# Designing a minibinder against a bacterial ASCH domain-containing protein

Target sequence: MTMKYSVPTLVVNIKQQFFAAILAQPRRKFIEYRDLTDYWETRLAKVGKPPFNLRLLNGMTPPVPEATVRVTKVVRKKRSKTIELHLGKVLNVKHWDRKKECPKR

Starting binder sequence: QYVYSEEEAERIYRALKILAKYEKDPNKKNEYEDFAYAVLYYLKRKRKGLPPPNFDQEGDFNIEQIVRYVRSIL

Structure prediction before any mutation:
């Protein structure tokens, strides 16, 4: 048996304030920023063109708050030396209380 | 500047690659592969005599966190 549709996933760390903003209700952050560096260019080359998933880890201490969000567009801004990851649907949230905007369990 | 020697970083990198190779859960496999790349990037910069990567500026995993994580599961 072969899965025909496998959306690549990029695993990243993110600080709590930006993690919370991406998951905020009713208004959430729709663009995640990274520096335009060879590190991120290589990381993005592995997953290819959007759509792909962005799996956000808030730290590494279990239980790690995490969320998976679809990336719909990648924009490179050479003047400001930034990469914009344009975010779509929130697909999964674990160990995070979206109402209280804090880690849970 | 660099907290971990080339030998230490290479051992951590190899451990992550082995963990990824035999991991059946695709989510955990992706984690190991992405952690491995961060360690590889650290190692390549050290070998080139470049300053250590600033992972806080890159907005990604601290190398010390990755090393602690790997050591805790081996």
């Amino acid at each position: 048996m072969t899965m025909k549709y496998s959306v690549p996933t990029l695993v990243v760390n993110i600080k709590q304030q930006f993690f919370a903003a991406i998951l905020a209700q009713p208004r959430r952050k729709f663009i995640e920023y990274r520096d335009l560096t060879d590190y991120w260019e290589t990381r993005l080359a592995k997953v290819g063109k959007p759509p792909f998933n962005l799996r956000l880890l808030n730290g590494m201490t279990p239980p790690v708050p995490e969320a998976t969000v679809r990336v719909t567009k990648v924009v490179r801004k050479k003047r400001s030396k930034t990469i914009e990851l344009h975010l779509g649907k929130v697909l999964n949230v674990k160990h995070w209380d979206r109402k209280k905007e804090c880690p849970k369990r | 500047q660099y907290v971990y020697s080339e030998e230490e970083a290479e051992r951590i990198y190899r451990a992550l690659k082995i963990l990824a190779k035999y991991e059946k859960d695709p989510n955990k496999k992706n984690e190991y592969e992405d952690f491995a790349y961060a360690v590889l990037y650290y190692l390549k910069r050290k070998r080139k005599g470049l300053p250590p990567p600033n992972f806080d500026q890159e907005g990604d995993f601290n190398i010390e966190q990755i090393v602690r994580y790997v050591r805790s599961i081996l």

All structures and shifts in binding described here are computed predictions, and none has been checked by measurement.

## Step 1: Asp34 to Asn, Asp60 to Tyr

Binder Asp34, in helix 2, and Asp60, in a loop, both form salt bridges with target Arg43. They also hydrogen-bond to the target backbone, at Val11 and Asn13 respectively. Once Asn34 and Tyr60 are introduced, the design becomes a weaker binder in the prediction, and both are dropped.

Asn34 hydrogen-bonds to target Arg43 and Tyr60 to target Thr37, but the salt bridges and both backbone bonds disappear. Arg43 probably favors negatively charged partners.

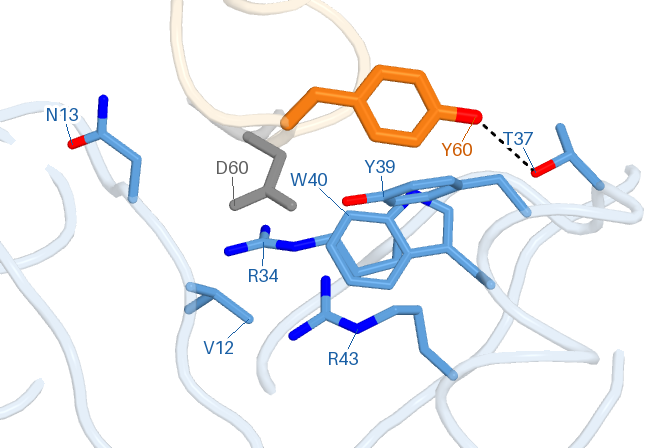
Asp60 to Tyr, with the old side chain gray, the new one orange and target residues, including Thr37, Tyr39 and Arg43, blue. In every panel, a dashed line is a polar contact in that particular model; a bond that most other predictions lack is treated as absent in the text.

## Step 2: Tyr4 to Leu

Binder Tyr4 lies in a loop and makes no lasting contact with the target. The predicted affinity of the Leu4 variant, set against the working design, comes out about even, and Tyr4 stays. Leucine does not engage the target either, which likely explains the result.

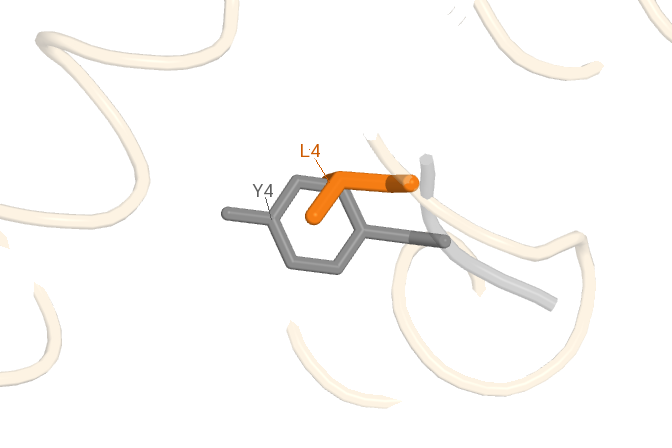
Tyr4 to Leu, with no target residue near enough to show.

## Step 3: Gly59 to Glu, Phe61 to Leu

In the binder's loop, Gly59 makes a backbone hydrogen bond to target Arg34, while Phe61 nestles against target Val11, Val12, Asn13, Leu57 and Met60. If you make both changes, predicted binding goes down, so neither is kept.

Glu59 rests on Arg34 without that bond, and Leu61 reaches only Asn13. Leucine may be too small for this largely hydrophobic patch, though either change could be responsible.

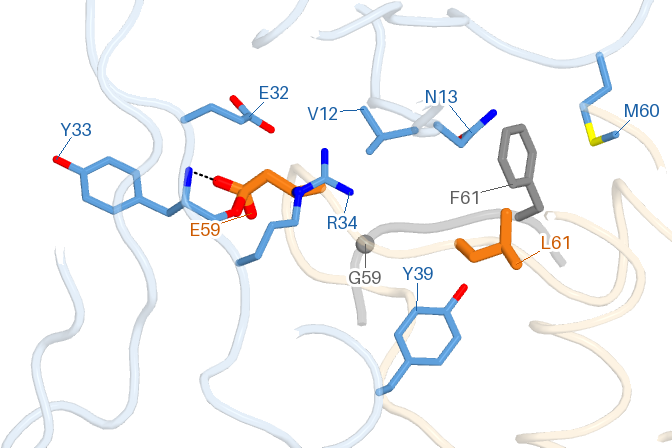
Gly59 to Glu and Phe61 to Leu, near target Asn13, Arg34 and Met60.

## Step 4: Asn30 to Lys, Glu58 to Gly

Binder Asn30, in helix 2, only grazes target Thr9 and Val11. Glu58, in the loop, hydrogen-bonds to target Thr37 and Trp40 but sits near the negative target Asp35. With Lys30 and Gly58, the binder's predicted hold on the target tightens, and this becomes the working design.

Lys30 hydrogen-bonds to the backbone of Thr9, despite lying near the positive target Arg43, and Gly58 just brushes target Arg34. The gain may come from the new bond, from relieving repulsion with Asp35, or both.

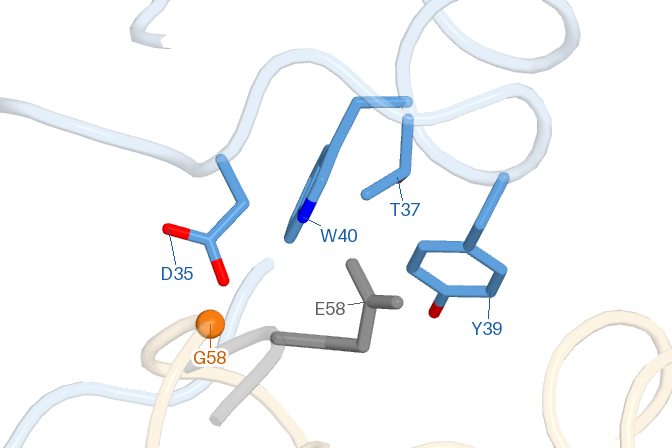
Glu58 to Gly, near target Asp35, Thr37, Tyr39 and Trp40.

## Step 5: Ala38 to Tyr, Gln57 to Leu

Binder Ala38, in helix 2, lies against target Tyr39, while Gln57, in the loop, has no steady partner. Once Tyr38 and Leu57 are introduced, the design is predicted to become a much weaker binder, and the pair is discarded.

The variant cannot be placed reliably on the target, so its contacts offer no explanation. One possibility is that tyrosine overfills the space beside Tyr39.

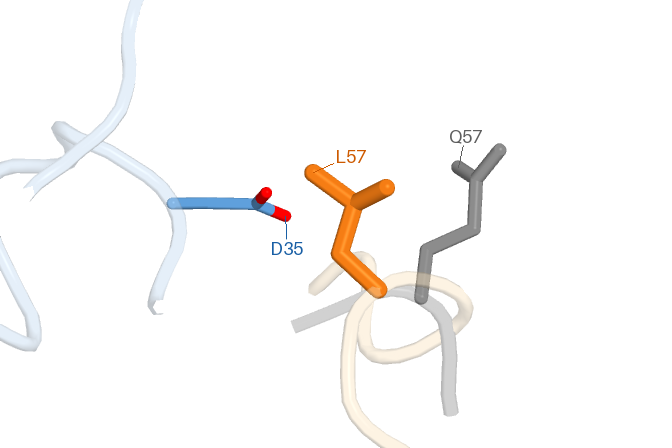
Gln57 to Leu near target Asp35, with the variant overlaid on the earlier design's pose.

## Step 6: Tyr69 to Asp

Binder Tyr69, in helix 3, leans on target Met60. The computed affinity of the Asp69 variant comes out far behind that of the working design, so Tyr69 stays.

No dependable model of the complex emerges. A short, charged side chain is presumably a poor substitute for an aromatic ring against hydrophobic methionine.

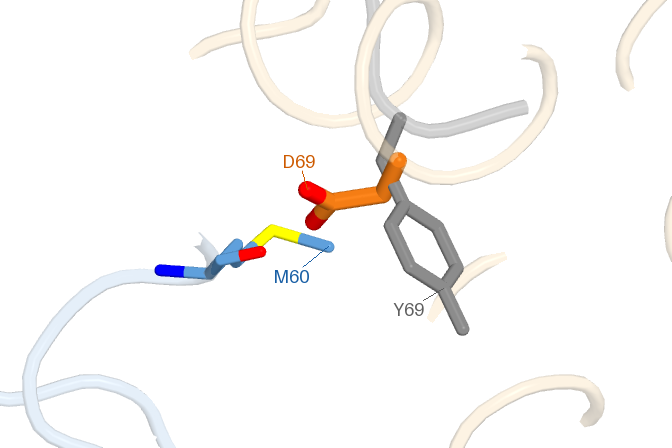
Tyr69 to Asp beside target Met60, overlaid on the earlier design's pose.

## Step 7: Glu31 to Asp, Gln65 to Glu

Binder Glu31, in helix 2, forms a salt bridge with target Arg55 and touches target Leu57, but lies near the like-charged target Glu66. Gln65, in helix 3, contacts target Met60. If you make both changes, predicted binding goes up, and both enter the working design.

Asp31 keeps the salt bridge without the close approach to Glu66, while Glu65 only skims Met60. Reduced repulsion is a plausible reason, although neither change is tested alone.

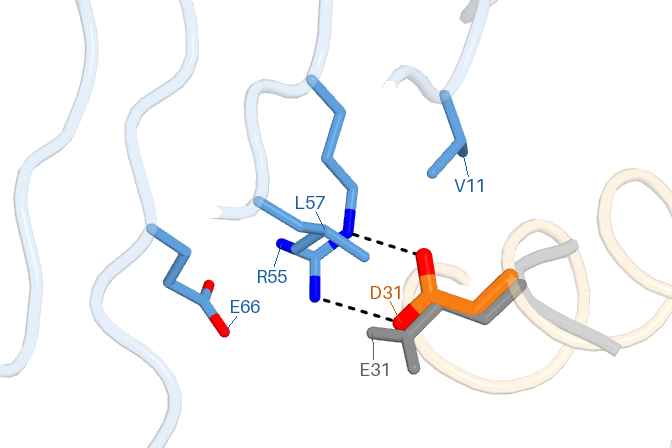
Glu31 to Asp, near target Arg55, Leu57 and Glu66.

## Step 8: Asp34 to Trp, Tyr37 to Phe

In binder helix 2, Asp34 links target Val11 and Arg43, and Tyr37 lies across target Tyr39, Thr42 and Arg43. With Trp34 and Phe37, the predicted hold loosens greatly, and neither is kept.

The variant's position on the target is uncertain. Bulky, neutral tryptophan cannot replace a salt bridge, which may be the cause, but the loss of the tyrosine hydroxyl could also matter.

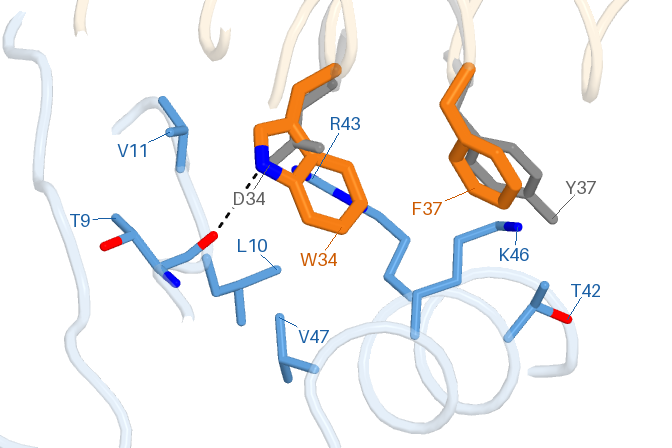
Asp34 to Trp and Tyr37 to Phe, near target Val11, Thr42 and Arg43.

## Step 9: Gly59 to Met

Binder Gly59 now shares a backbone-to-backbone hydrogen bond with target Ile14. Once Met59 is introduced, the design becomes a far weaker binder in the model, so glycine stays.

Met59 makes a backbone hydrogen bond to target Arg34 instead, and binder Phe55 loses contact with target Tyr39. The loop probably needs glycine's small size or flexibility here.

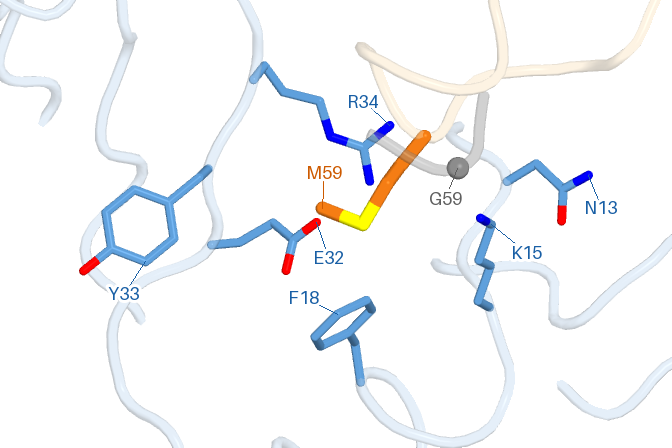
Gly59 to Met, near target Asn13, Lys15, Phe18 and Arg34.

## Step 10: Asp60 to Asn

Binder Asp60, in the loop, hydrogen-bonds to target Tyr39 and rests on target Trp40. The predicted affinity of the Asn60 variant, set against the working design, comes out far behind, and the change is dropped.

Asn60 touches both rings but lacks the hydrogen bond, and binder Tyr41 loses its grip on target Asp38. Since asparagine is nearly the same size as aspartate, the charge or hydrogen-bonding pattern likely matters.

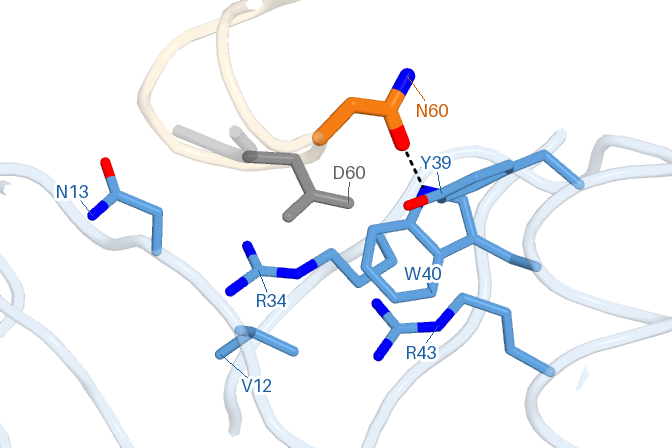
Asp60 to Asn, near target Arg34, Tyr39, Trp40 and Arg43.

## Step 11: Asp34 to Ser, Phe61 to Met

Binder Asp34 pairs with target Arg43 and the backbone of target Val11, while Phe61 covers the patch around target Val11, Leu57 and Met60. If you make both changes, binding is expected to go down, and the working design stands.

Ser34 hydrogen-bonds to Arg43 but loses the salt bridge and backbone bond, and Met61 makes only glancing contacts. Either loss could account for the decline.

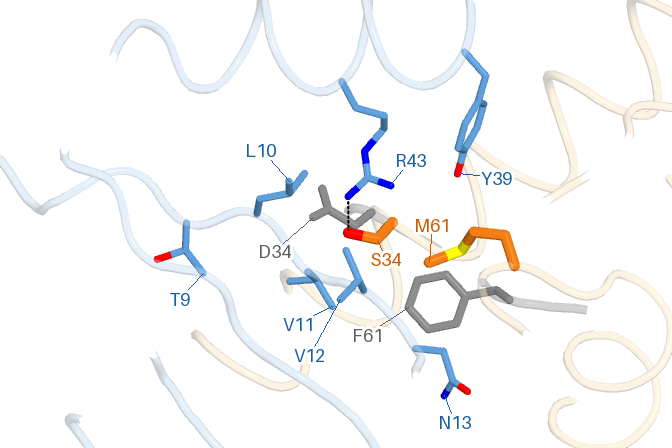
Asp34 to Ser and Phe61 to Met, near target Val11, Asn13 and Arg43.

## Step 12: Lys30 to Arg, Asp34 to Glu

From helix 2, binder Lys30 and Asp34 hydrogen-bond to the target backbone at Thr9 and Val11 respectively. With Arg30 and Glu34, the modelled hold loosens sharply, and both are set aside.

Glu34 retains its backbone bond and the salt bridge to target Arg43, but Arg30 loses the bond to Thr9, and binder Ala38 leaves target Tyr39. The charges are unchanged, so the longer side chains may be nudging the helix out of place.

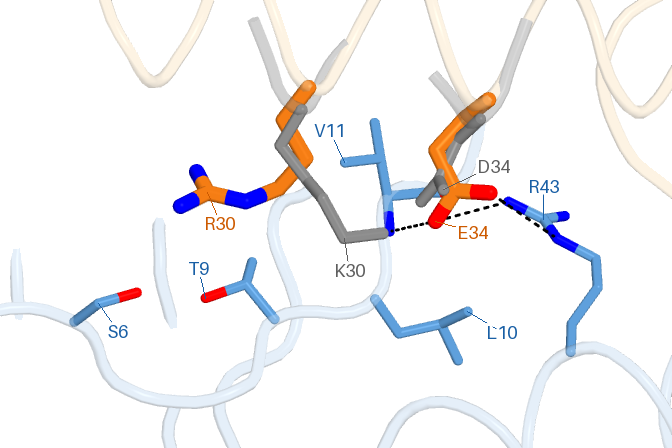
Lys30 to Arg and Asp34 to Glu, near target Thr9, Val11 and Arg43.

## Step 13: Asn27 to Asp, Phe61 to Met

Binder Asn27, in helix 2, touches target Arg55, and Phe61 sits on the target's hydrophobic patch. Once Asp27 and Met61 are introduced, the design is predicted to become a much weaker binder, and neither is retained.

There is no trustworthy bound arrangement to inspect. Met61 also appears in step 11, which casts suspicion on the loss of the ring without clearing Asp27.

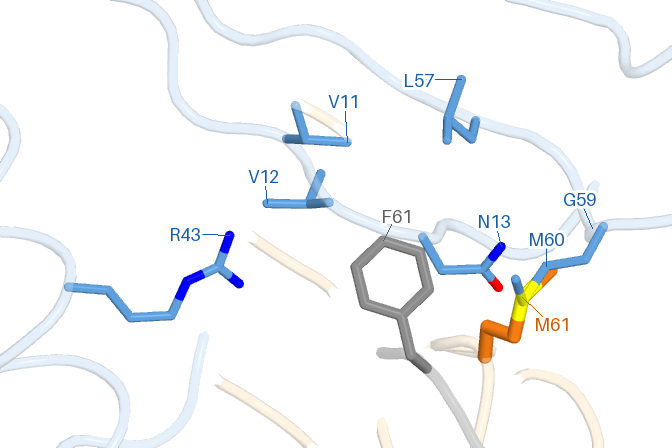
Phe61 to Met near target Val11, Leu57 and Met60, overlaid on the earlier design's pose.

## Step 14: Asn27 to Trp, Tyr41 to Trp

In binder helix 2, Asn27 contacts target Arg55, while Tyr41 hydrogen-bonds to target Asp38 and lies against target Tyr39. The computed affinity of the double tryptophan variant comes out far behind, leaving the working design as it is.

Trp27 finds no steady partner, Trp41 keeps the packing but not the hydrogen bond, and binder Lys30 loses its bond to target Thr9. The larger rings seem to offer nothing that offsets these losses.

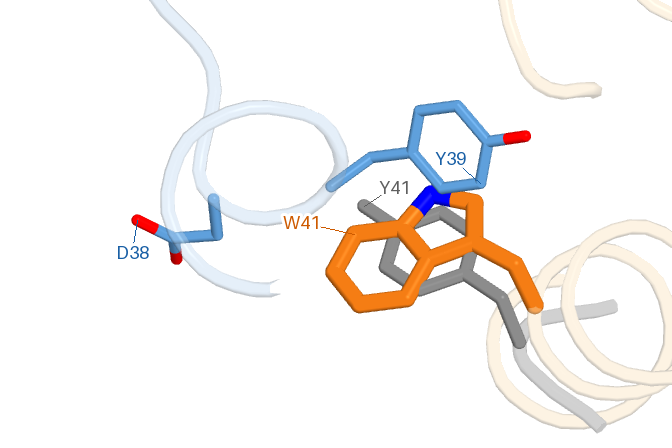
Tyr41 to Trp, beside target Asp38 and Tyr39.

## Step 15: Phe61 to Tyr

From the binder's loop, Phe61 contacts target Val11, Val12, Asn13, Leu57 and Met60. If you change it to tyrosine, predicted binding goes down steeply, so Phe61 stays.

The complex cannot be modelled with confidence. Only a hydroxyl is added, which suggests that the patch lacks room or a polar partner for it.

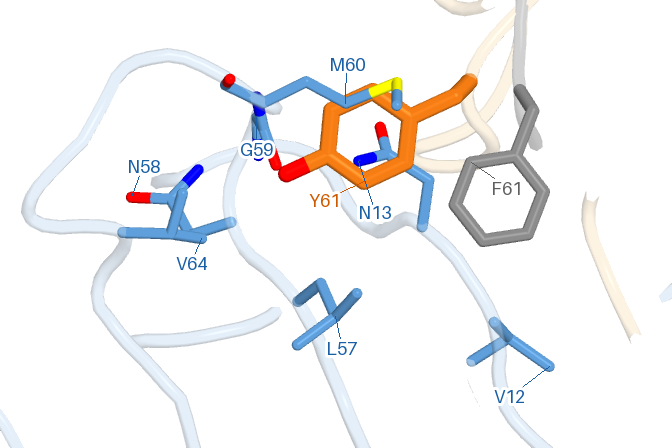
Phe61 to Tyr near target Val12, Leu57 and Met60, overlaid on the earlier design's pose.

## Step 16: Phe61 to Gln

Binder Phe61 occupies the same mostly nonpolar patch. With Gln61, the predicted hold on the target loosens greatly, and the change is discarded.

Again no reliable placement emerges. Smaller, polar glutamine probably cannot supply the ring's broad hydrophobic contact.

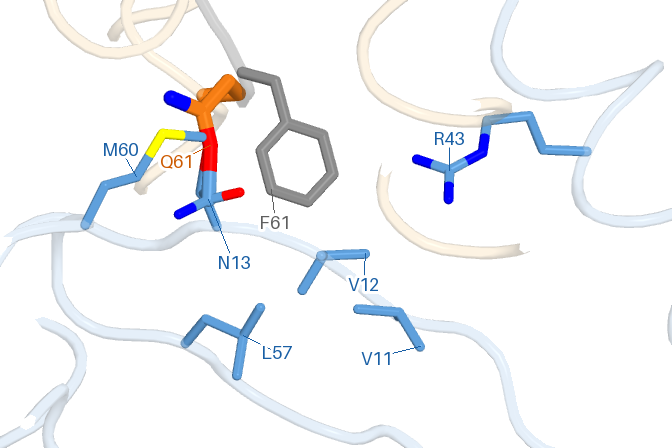
Phe61 to Gln, near target Val11, Asn13, Leu57 and Met60.

## Step 17: Ala38 to Ile, Tyr41 to Phe

Binder Ala38 and Tyr41, in helix 2, both touch target Tyr39, and Tyr41 hydrogen-bonds to target Asp38. Once Ile38 and Phe41 are introduced, the design is expected to become a far weaker binder, and both are dropped.

The new contacts are too uncertain to read. Phenylalanine lacks a hydroxyl for Asp38, and isoleucine may crowd Tyr39, so either could contribute.

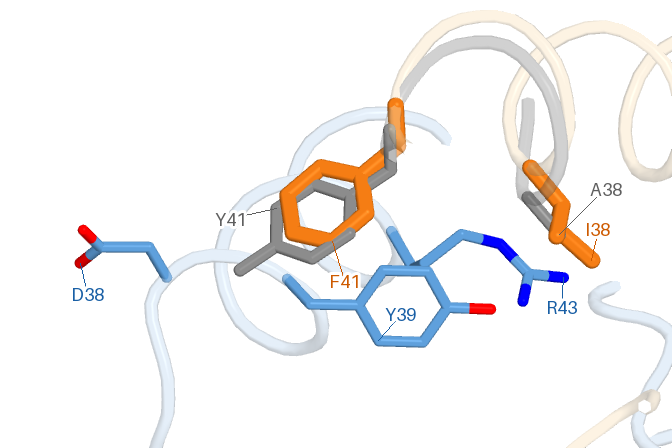
Ala38 to Ile and Tyr41 to Phe, near target Asp38, Tyr39 and Arg43.

## Step 18: Phe61 to Leu, Glu65 to Gln

Binder Phe61 spans the hydrophobic patch, while Glu65, in helix 3, lightly brushes target Met60. The predicted affinity of the variant with Leu61 and Gln65 comes out far behind the working design's, and neither is kept.

The model settles on no clear binding mode. Leucine may underfill the patch, as it appears to in step 3, though restoring Gln65 could also have a cost.

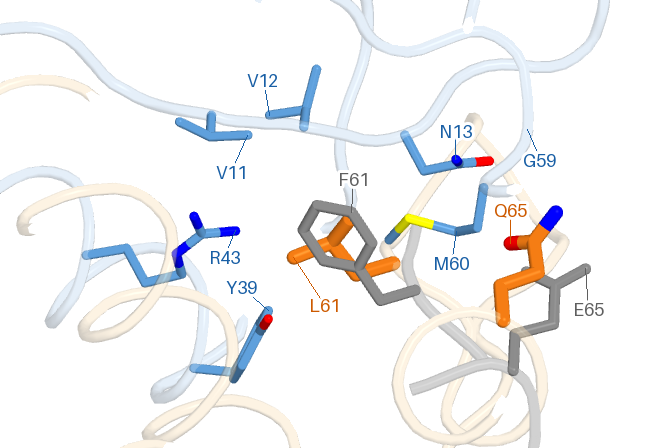
Phe61 to Leu and Glu65 to Gln, near target Val11, Asn13 and Met60.

## Step 19: Phe35 to Ile

Binder Phe35, in helix 2, presses against target Leu57 and Met60. If you change it to isoleucine, predicted binding goes up, and Ile35 joins the working design.

Ile35 touches only Met60, while binder Asp31 now reaches Leu57. Binder Gly59 regains its backbone hydrogen bond to target Arg34, and Asp60 its bond to the backbone of target Asn13. The smaller side chain may let the helix and loop settle more closely.

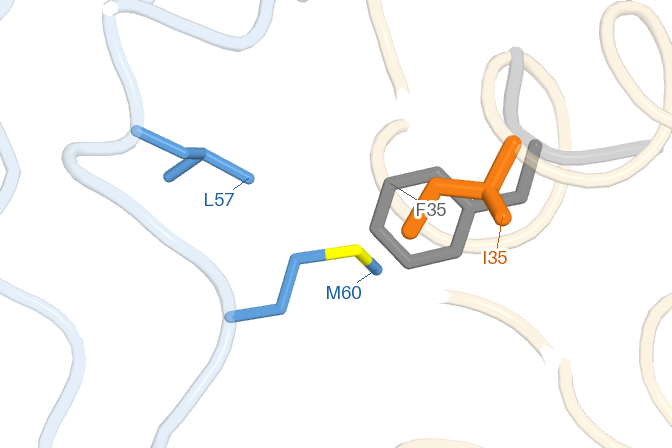
Phe35 to Ile, beside target Leu57 and Met60.

## The final design

The best design overall carries Asn30 to Lys, Glu31 to Asp, Phe35 to Ile, Glu58 to Gly and Gln65 to Glu. It is predicted to bind far better than the starting design, and its interface is modelled with confidence.

Final binder sequence: QYVYSEEEAERIYRALKILAKYEKDPNKKKDYEDIAYAVLYYLKRKRKGLPPPNFDQGGDFNIEEIVRYVRSIL

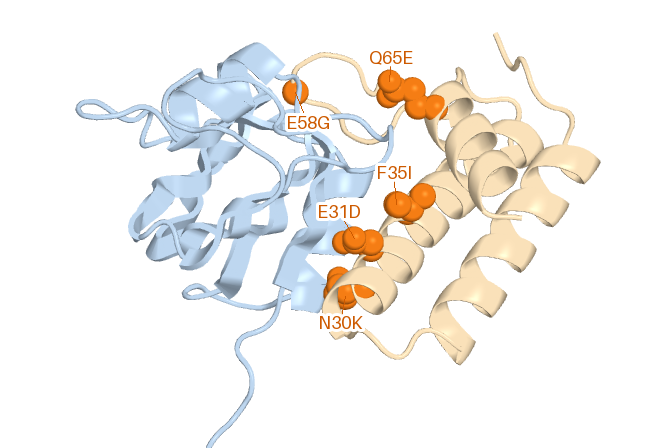
The final complex, with the target pale blue, the binder pale orange and side chains that differ from the start as orange spheres.

## What this target wants from a binder

The predictions favor short acidic side chains facing the target's arginines. Binder Asp31 pairs with target Arg55, Asp34 with target Arg43, and Asp60 with target Arg34 and Arg43. Binder Lys30, Asp34 and Asp60 also hydrogen-bond to the backbone of the target strand running from Thr9 to Asn13. Even asparagine is disfavored at position 60, and every replacement of Asp34 fares worse, though always alongside another change.

At the hydrophobic patch around target Val11, Leu57 and Met60, the predictions favor phenylalanine at binder position 61, with Ile35, Ile66 and Tyr69 gathered on Met60. Around target Tyr39, they favor keeping binder Tyr37, the small Ala38 and Tyr41, which also hydrogen-bonds to target Asp38, although the evidence for these three comes from paired changes.

The predictions argue against replacing binder Gly59, adding polarity at position 61 or putting aspartate at 69. More tentatively, they disfavor extra bulk at binder positions 34 and 38, and acidic side chains that reach close to target Asp35 or Glu66.